Variants of an antibody Fv against a CSD domain-containing protein

Target, a CSD domain-containing protein (possibly one domain of it): MSSSLQTGTVKWFNEAKGFGFITPDDGSKDVFVNFNSIQGNRFQSLTEGEKVEFEVVDGPKGPQAQNVVHSAEVAKL

Starting Fv: VH: QVQLQESGPGLVKPSQTLSLTCSFSGFSLTDPYSSVGWIRQPSGKGLEWLAHITGRDVTFYNPSLKSRLTISKDTSKNQVSLKITSVTAADTAVYFCAHEDARTLALDYWGQGTLVTVSS VL: DIQMTQSTSSLSASVGDRVTITCRASQSVRNRLNWYQQKPGKAVKLLIYYASKLQSGVPSRFSGSGSGTDYTLTISSLQQEDFATYFCQQDLSSLETFGQGTKLEIK

Predicted structure:
């Protein structure tokens, strides 16, 4: 099975609860993200409006993000 | 350009506290996507990661040393500090600070290192 | 803890040679594998991150490959300035660990 790497923007993320939602750039439905799906132990939190790369998997509660990576390209340059 | 430079005491006596400073430019530790870490290398040995501090003020410590380590930052001075308590000869090493970016998750820029010798 | 092993501690080569340096992890690191270059008295330099991605400003003669537990750094045509010690590092776990290094020497 091929993995489908997508890009999107963090809609919101609650640091205390450790989860939030990503709005995919392709216009598909918002995707649930849990803090433990974020790559890099030092950066296992997200900020509203942040650009991310991720894969989508089917979960028992709908689509969820996996292998989420911060893509701070626009904000860092 | 991103640049980092370590400064330290050179020589420290056993049981004392080792204090190191990393001065940097080209990025800010108010940026939540950056961190600064400390790595050391004893003579003739490999590299050992010690600690990181992020732009979100989160700290991480090597578990084997965490009771002796304290990392902190002064964002107005673009500095990160590391303290190591109760030093022994085993703490003799070259100490490096390095920048980590959330995008690469790698230590993309390092200082030149500073030698610290623990000797009586 | 994830242990990183570079089985070759030193390697001799000539300018122009193709050189490969290997790194093995004690368990899969899922491409969370970086390569660094160290020269005496100089700042350590990041070469490759995420197993195969070339860091900005690093010459294209450097490349990385591998997956799972086995990773390779390749220098396609060795230059005079490439004589250094190379080490790998995993960043999958919160305790980041390094290989022991492979010293590349002039033959």
């Amino acid at each position: 099975m091929s993995s489908s790497l997508q890009t999107g923007t963090v809609k919101w993320f609650n640091e205390a609860k450790g989860f939030g939602f990503i709005t995919p750039d392709d216009g598909s439905k918002d995707v649930f993200v849990n803090f433990n799906s974020i790559q890099g132990n030092r950066f296992q939190s997200l900020t509203e409006g942040e650009k991310v790369e991720f894969e989508v998997v089917d979960g028992p509660k709908g689509p969820q993000a996996q292998n989420v990576v911060h893509s701070a390209e626009v904000a860092k340059l | 350009q991103v640049q980092l430079q370590e400064s330290g005491p050179g020589l420290v006596k056993p049981s004392q506290t080792l204090s190191l400073t990393c001065s940097f430019s080209g990025f800010s530790l108010t940026d939540p996507y950056s961190s600064v870490g400390w790595i050391r290398q004893p003579s003739g040995k490999g590299l050992e990661w010690l600690a990181h501090i992020t732009g979100r003020d989160v700290t991480f410590y090597n578990p084997s040393l965490k009771s002796r380590l304290t990392i902190s930052k002064d964002t107005s001075k673009n500095q990160v500090s590391l303290k190591i308590t109760s030093v022994t000869a085993a703490d003799t090493a070259v100490y490096f600070c390095a920048h980590e970016d959330a995008r690469t998750l790698a230590l993309d820029y390092w200082g030149q290192g500073t030698l610290v010798t623990v000797s009586s | 803890d994830i242990q990183m092993t570079q089985s070759t501690s030193s390697l001799s080569a000539s300018v122009g040679d193709r050189v490969t340096i290997t790194c093995r992890a004690s368990q899969s690191v899922r491409n969370r594998l970086n390569w660094y270059q160290q020269k005496p008295g100089k700042a350590v330099k990041l070469l490759i991150y995420y197993a195969s991605k070339l860091q900005s400003g690093v010459p294209s003669r450097f490349s990385g490959s591998g997956s799972g537990t086995d990773y390779t750094l390749t220098i396609s045509s060795l230059q005079q300035e490439d004589f250094a010690t190379y080490f790998c590092q995993q960043d999958l776990s919160s305790l980041e660990t390094f290989g022991q290094g492979t010293k590349l020497e002039i033959k």

The site comprises target strand residues Glu50, Glu53, Phe54, Val69 and His70, and loop residues Leu5, Glu15, Gln39 to Gln44, Thr47, Asn67 and Ser71 to Val74. Numbering is sequential along each chain. All structures and effects on binding are computed, and none is measured. Each mutant is made from the running best and compared with it. Initially this is the starting Fv, which has no reliable placement on the target, so its contacts cannot be assigned.

1. Light-chain Arg32 to Lys exchanges one basic side chain for another in CDR-L1, where the arginine has no assigned partner. The mutant ranks about the same and is not kept. The charge is conserved, but with the pose still uncertain, the result says little about what this position needs.

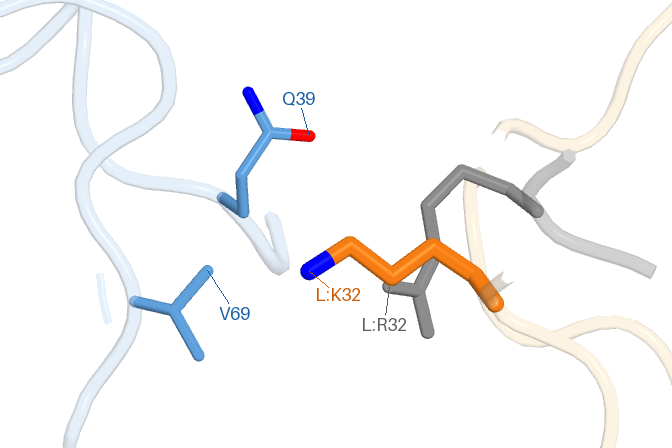
Light-chain Arg32 to Lys, with the old side chain in gray, the new one in orange, and target Gln39 and Val69 in blue. These views use one predicted model apiece and draw its polar contacts as dashes; the text follows the consensus of the predictions, so the two can differ.

2. Heavy-chain Arg56 to Gly removes a CDR-H2 side chain whose contacts are undefined. Computed binding goes down, and Arg56 stays. Lost charge or a more flexible loop could be responsible, although no dependable pose is available to support either reading.

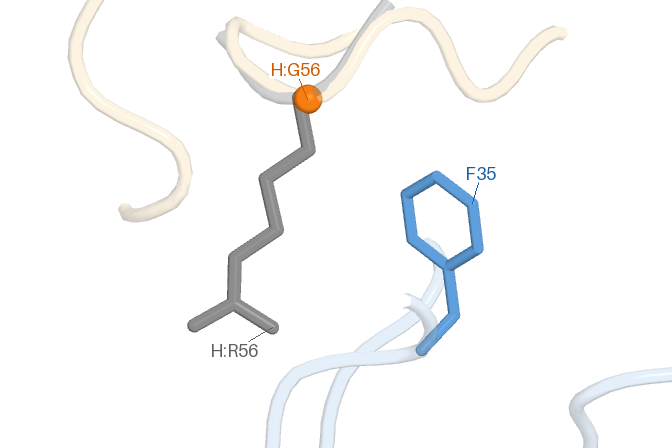
Heavy-chain Arg56 to Gly with target Phe35, the old binder superposed on the new pose.

3. Heavy-chain Phe60 to Gln puts a polar amide in place of a CDR-H2 aromatic ring with no established contacts. The ranking is essentially unchanged, and the running best stands. The placement remains unresolved, and the ring appears to contribute little in this background.

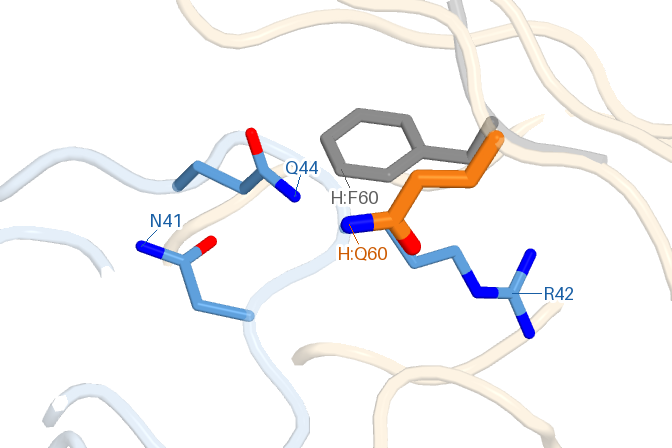
Heavy-chain Phe60 to Gln with target Asn41, Arg42 and Gln44, the old binder superposed on the new pose.

4. Heavy-chain Arg56 to His substitutes a shorter, mostly neutral side chain for the CDR-H2 arginine, whose partners are unknown. This mutant is predicted to bind worse and is dropped. It yields no trustworthy contacts, but the similar result with glycine suggests that the length or charge of arginine matters.

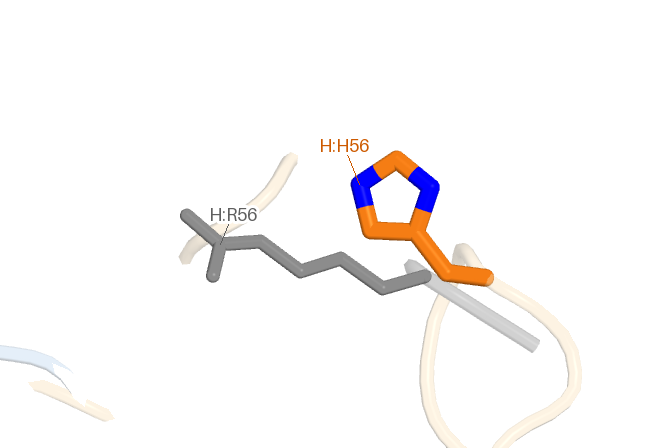
Heavy-chain Arg56 to His, the old binder superposed on the new pose, with no target residue near enough to draw.

5. Heavy-chain Arg103 to Ser shortens and neutralizes a CDR-H3 residue that has no assigned contacts. Computed binding holds roughly level, and the replacement is not adopted. The pose is still ambiguous, and arginine seems to offer no clear advantage over a small polar residue here.

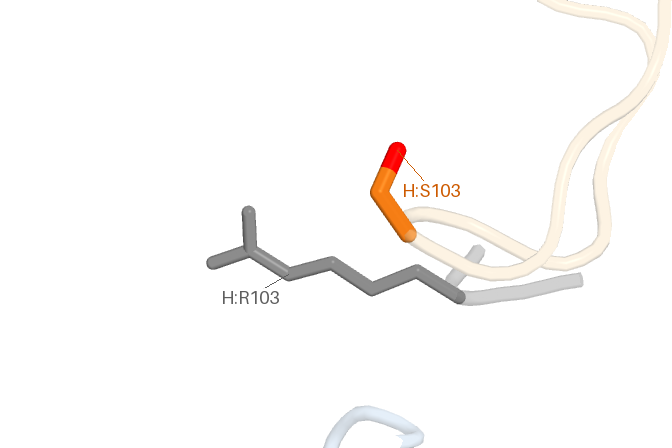
Heavy-chain Arg103 to Ser, the old binder superposed on the new pose, with no target residue near enough to draw.

6. Light-chain Arg30 to Leu in CDR-L1 is combined with light-chain Ser94 to Gln in CDR-L3; neither original residue has defined partners. The pair ranks about level with the running best, which is retained. No settled pose emerges, and the effects of the two replacements cannot be separated.

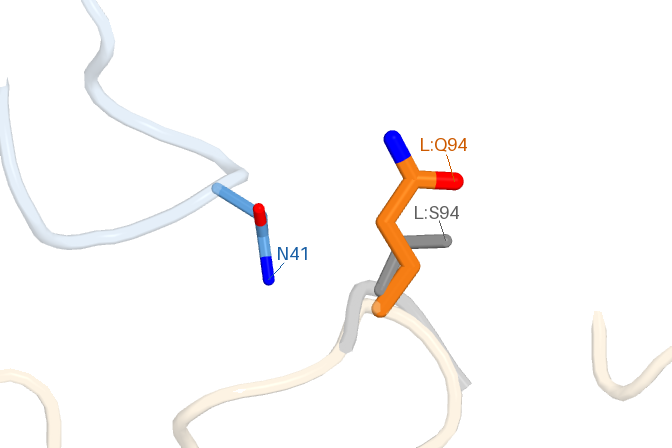
Light-chain Ser94 to Gln with target Asn41.

7. Heavy-chain Arg56 to Gly is paired with heavy-chain Leu105 to Ser in CDR-H3, again with no known contacts for either residue. The combination is disfavored by the calculation and set aside. Its placement is uncertain. Since Gly56 alone also ranks lower, the decline cannot be pinned on Ser105.

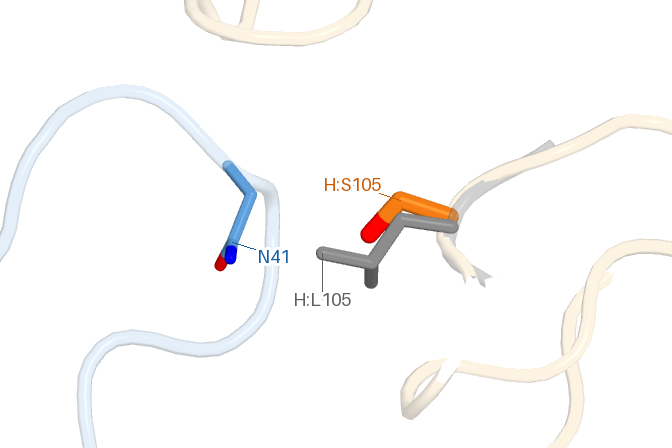
Heavy-chain Leu105 to Ser with target Asn41, the old binder superposed on the new pose.

8. Heavy-chain Tyr33 to Arg exchanges a CDR-H1 aromatic residue of undetermined contacts for a flexible cation. The mutant ranks higher and becomes the running best. The Fv now takes a defined pose, in which Arg33 only grazes target Phe43. Added positive charge may suit a site with several glutamates, but so slight a contact does not explain the gain.

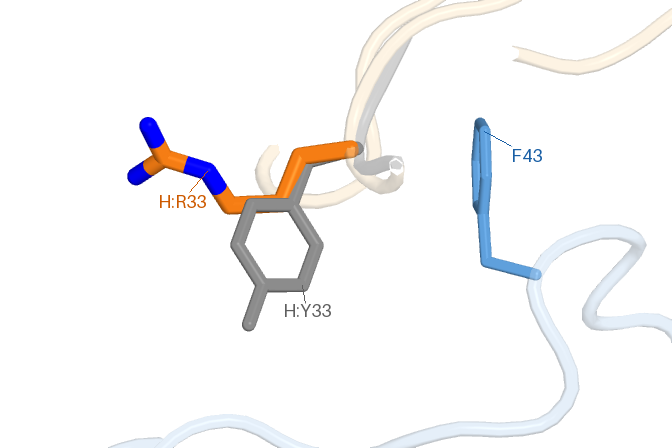
Heavy-chain Tyr33 to Arg with target Phe43, the old binder superposed on the new pose.

9. Heavy-chain Thr54 to Tyr enlarges a CDR-H2 residue that rests against target Arg42. Computed binding goes down sharply, so Thr54 is kept. The mutant can no longer be placed reliably, perhaps because a phenol ring does not fit where threonine meets the target loop.

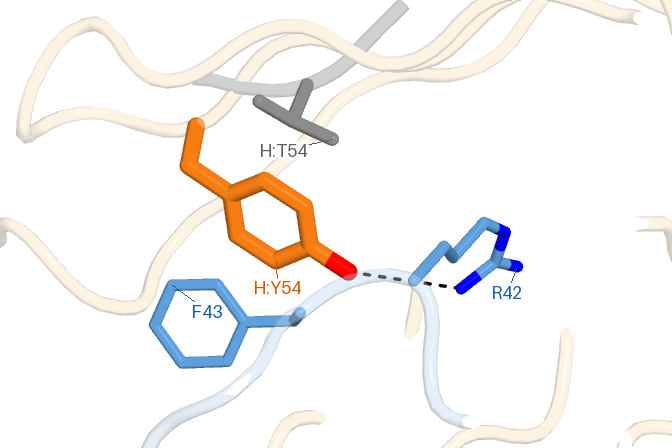
Heavy-chain Thr54 to Tyr with target Arg42 and Phe43.

10. Heavy-chain Ser35 to Thr adds a methyl group to a CDR-H1 residue lying against target Phe43. The replacement is expected to reduce affinity greatly and is rejected. The defined pose is lost. Space beside the phenyl ring is probably too tight for a beta-branched side chain.

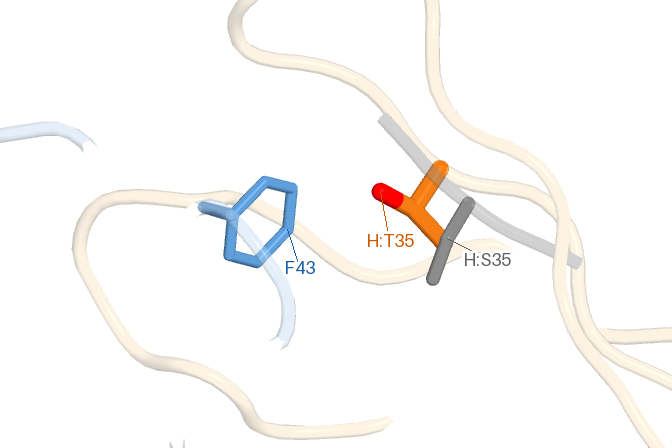
Heavy-chain Ser35 to Thr with target Phe43.

11. Light-chain Arg32 to Ser shortens a side chain that now contacts target Val69 and hydrogen-bonds to the backbone of target His70. The mutant ranks far lower, has no dependable pose and is discarded. Serine presumably cannot reach either partner. Lysine, tolerated in mutant 1, keeps the charge and much of the length, although that comparison involves an Fv with no settled interface to lose.

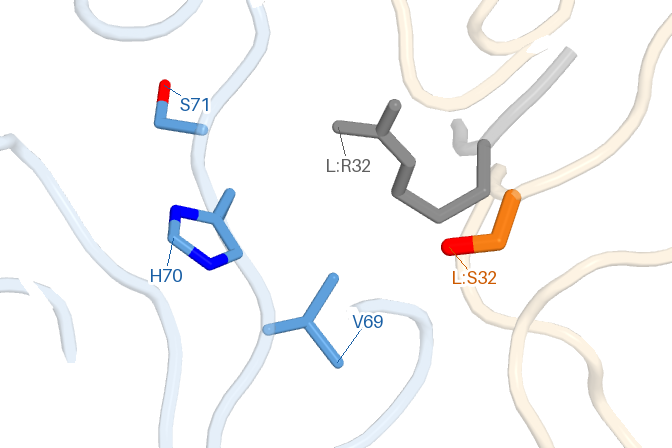
Light-chain Arg32 to Ser with target Val69, His70 and Ser71.

12. Heavy-chain Asp31 to Asn accompanies heavy-chain Arg103 to Leu. Asp31, in CDR-H1, makes no persistent target contact, while Arg103 only brushes target His70 and Ala72. The double mutant is predicted to bind far better, and both replacements enter the running best. Asn31 likewise lacks a steady partner, whereas Leu103 nestles against target Glu50, Ala72 and Val74. Elsewhere, heavy-chain Thr54 shifts from target Arg42 to Phe43, heavy-chain Val58 meets target Gln44, and the backbone of light-chain Ser94 loses a hydrogen bond to target Arg42. Leucine plausibly suits the small nonpolar patch formed by Ala72 and Val74, and removing the aspartate charge may help at an acidic site. Neither replacement is tested alone, so the credit belongs to the pair.

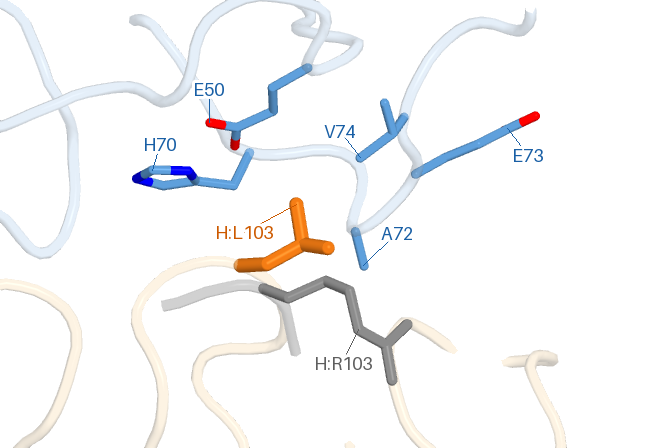
Heavy-chain Arg103 to Leu with target Glu50, His70, Ala72, Glu73 and Val74.

13. Light-chain Glu96 to Leu alters a CDR-L3 residue that lies against target Arg42 and forms a salt bridge with it. Computed binding goes up, and Leu96 is carried forward. The leucine keeps the packing without the salt bridge. In addition, heavy-chain framework Trp49 now touches target Arg42, heavy-chain His52 hydrogen-bonds to that residue's backbone, and heavy-chain Pro32 meets target Glu15. Burying a carboxylate has a desolvation cost that an ion pair does not always repay. Heavy-chain Glu100 pairs with Arg42 in this mutant, so a nonpolar neighbor may serve better than a second acid.

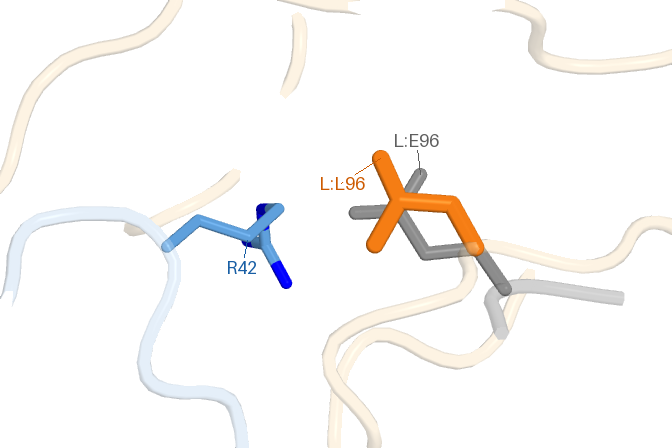
Light-chain Glu96 to Leu with target Arg42.

14. Light-chain Arg30 to Leu is made together with light-chain Ser93 to Ala. Arg30 lies across target Leu5 and Val69, forms a salt bridge with target Glu53 and hydrogen-bonds to the backbone of target Asn67. Ser93, in CDR-L3, bonds to target Arg42 through its own backbone. The calculation strongly disfavors the pair, and the running best is unchanged. The pose becomes uncertain. Leucine cannot make the polar contacts of arginine, whereas alanine could keep a backbone bond, so position 30 is the likelier cause, though it is not isolated here. Leu30 may pass unnoticed in mutant 6 because those contacts are not established in the starting Fv.

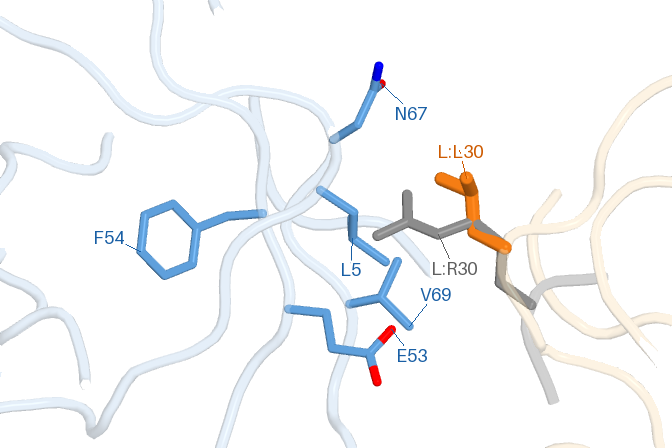
Light-chain Arg30 to Leu with target Leu5, Glu53, Phe54, Asn67 and Val69.

15. Light-chain Arg30 to Gly removes the side chain that engages target Leu5, Glu53, Asn67 and Val69. The mutant is predicted to bind far worse and is not retained. It has no reliable placement. This single replacement shows that the position matters on its own, probably through the combined packing and polar bonds of arginine, although glycine may also loosen the loop.

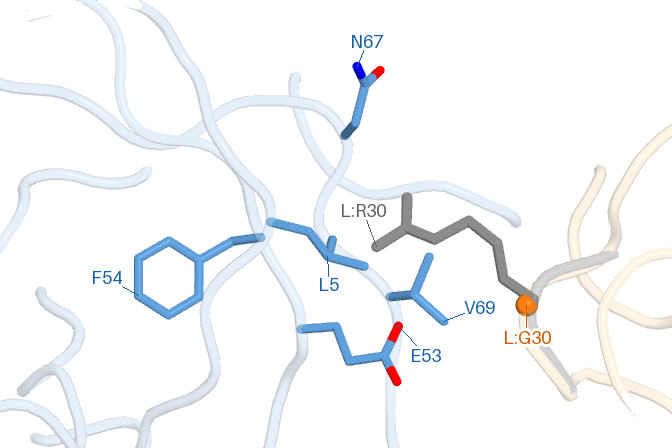
Light-chain Arg30 to Gly with target Leu5, Glu53, Phe54, Asn67 and Val69, the mutant superposed on the earlier design's pose.

The best design overall is mutant 13, which ranks far higher than the starting Fv and has a confidently predicted interface. It carries heavy-chain Asp31 to Asn, Tyr33 to Arg and Arg103 to Leu, together with light-chain Glu96 to Leu.

Final Fv: VH: QVQLQESGPGLVKPSQTLSLTCSFSGFSLTNPRSSVGWIRQPSGKGLEWLAHITGRDVTFYNPSLKSRLTISKDTSKNQVSLKITSVTAADTAVYFCAHEDALTLALDYWGQGTLVTVSS VL: DIQMTQSTSSLSASVGDRVTITCRASQSVRNRLNWYQQKPGKAVKLLIYYASKLQSGVPSRFSGSGSGTDYTLTISSLQQEDFATYFCQQDLSSLLTFGQGTKLEIK

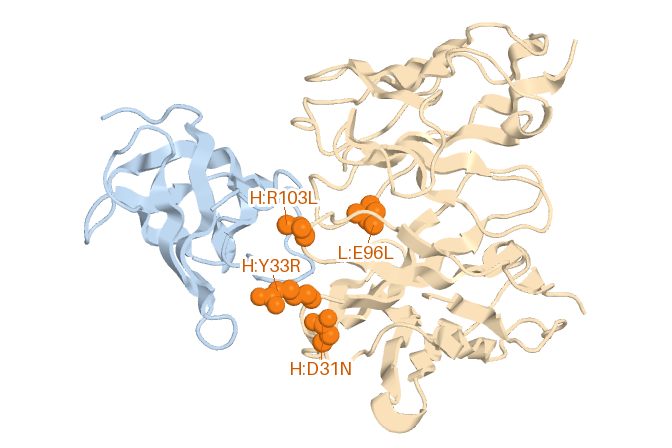
The whole final complex, with the target in pale blue, the binder in pale orange and the side chains that differ from the start as orange spheres.

The predictions favor a close fit around target Arg42 and Phe43. Arg42 is best served by one acidic partner, heavy-chain Glu100, with packing from heavy-chain Trp49 and His52 and a nonpolar residue at light-chain position 96. Phe43 sits among heavy-chain residues including Ser35, Thr54, Ala102 and Leu105, and small side chains are preferred at positions 35 and 54. Arginine is favored at heavy-chain position 33, which hydrogen-bonds to target Thr47 in the final model, and at position 56, which contacts target Glu15.

Across the rest of the site, the predictions favor long basic side chains at light-chain positions 30 and 32, which cover target Val69 and between them reach target Glu53 and the backbones of Asn67 and His70. Leucine at heavy-chain position 103, beside target Glu50 and Val74, is favored in combination with neutral heavy-chain Asn31. Light-chain Tyr50 and Lys53 add modelled polar bonds to target Glu53 and Glu73, respectively, although neither is varied. The changes to avoid, according to the calculation, are added bulk at heavy-chain positions 35 and 54, loss of heavy-chain Arg56, short uncharged residues at light-chain positions 30 and 32, and an acid at light-chain position 96.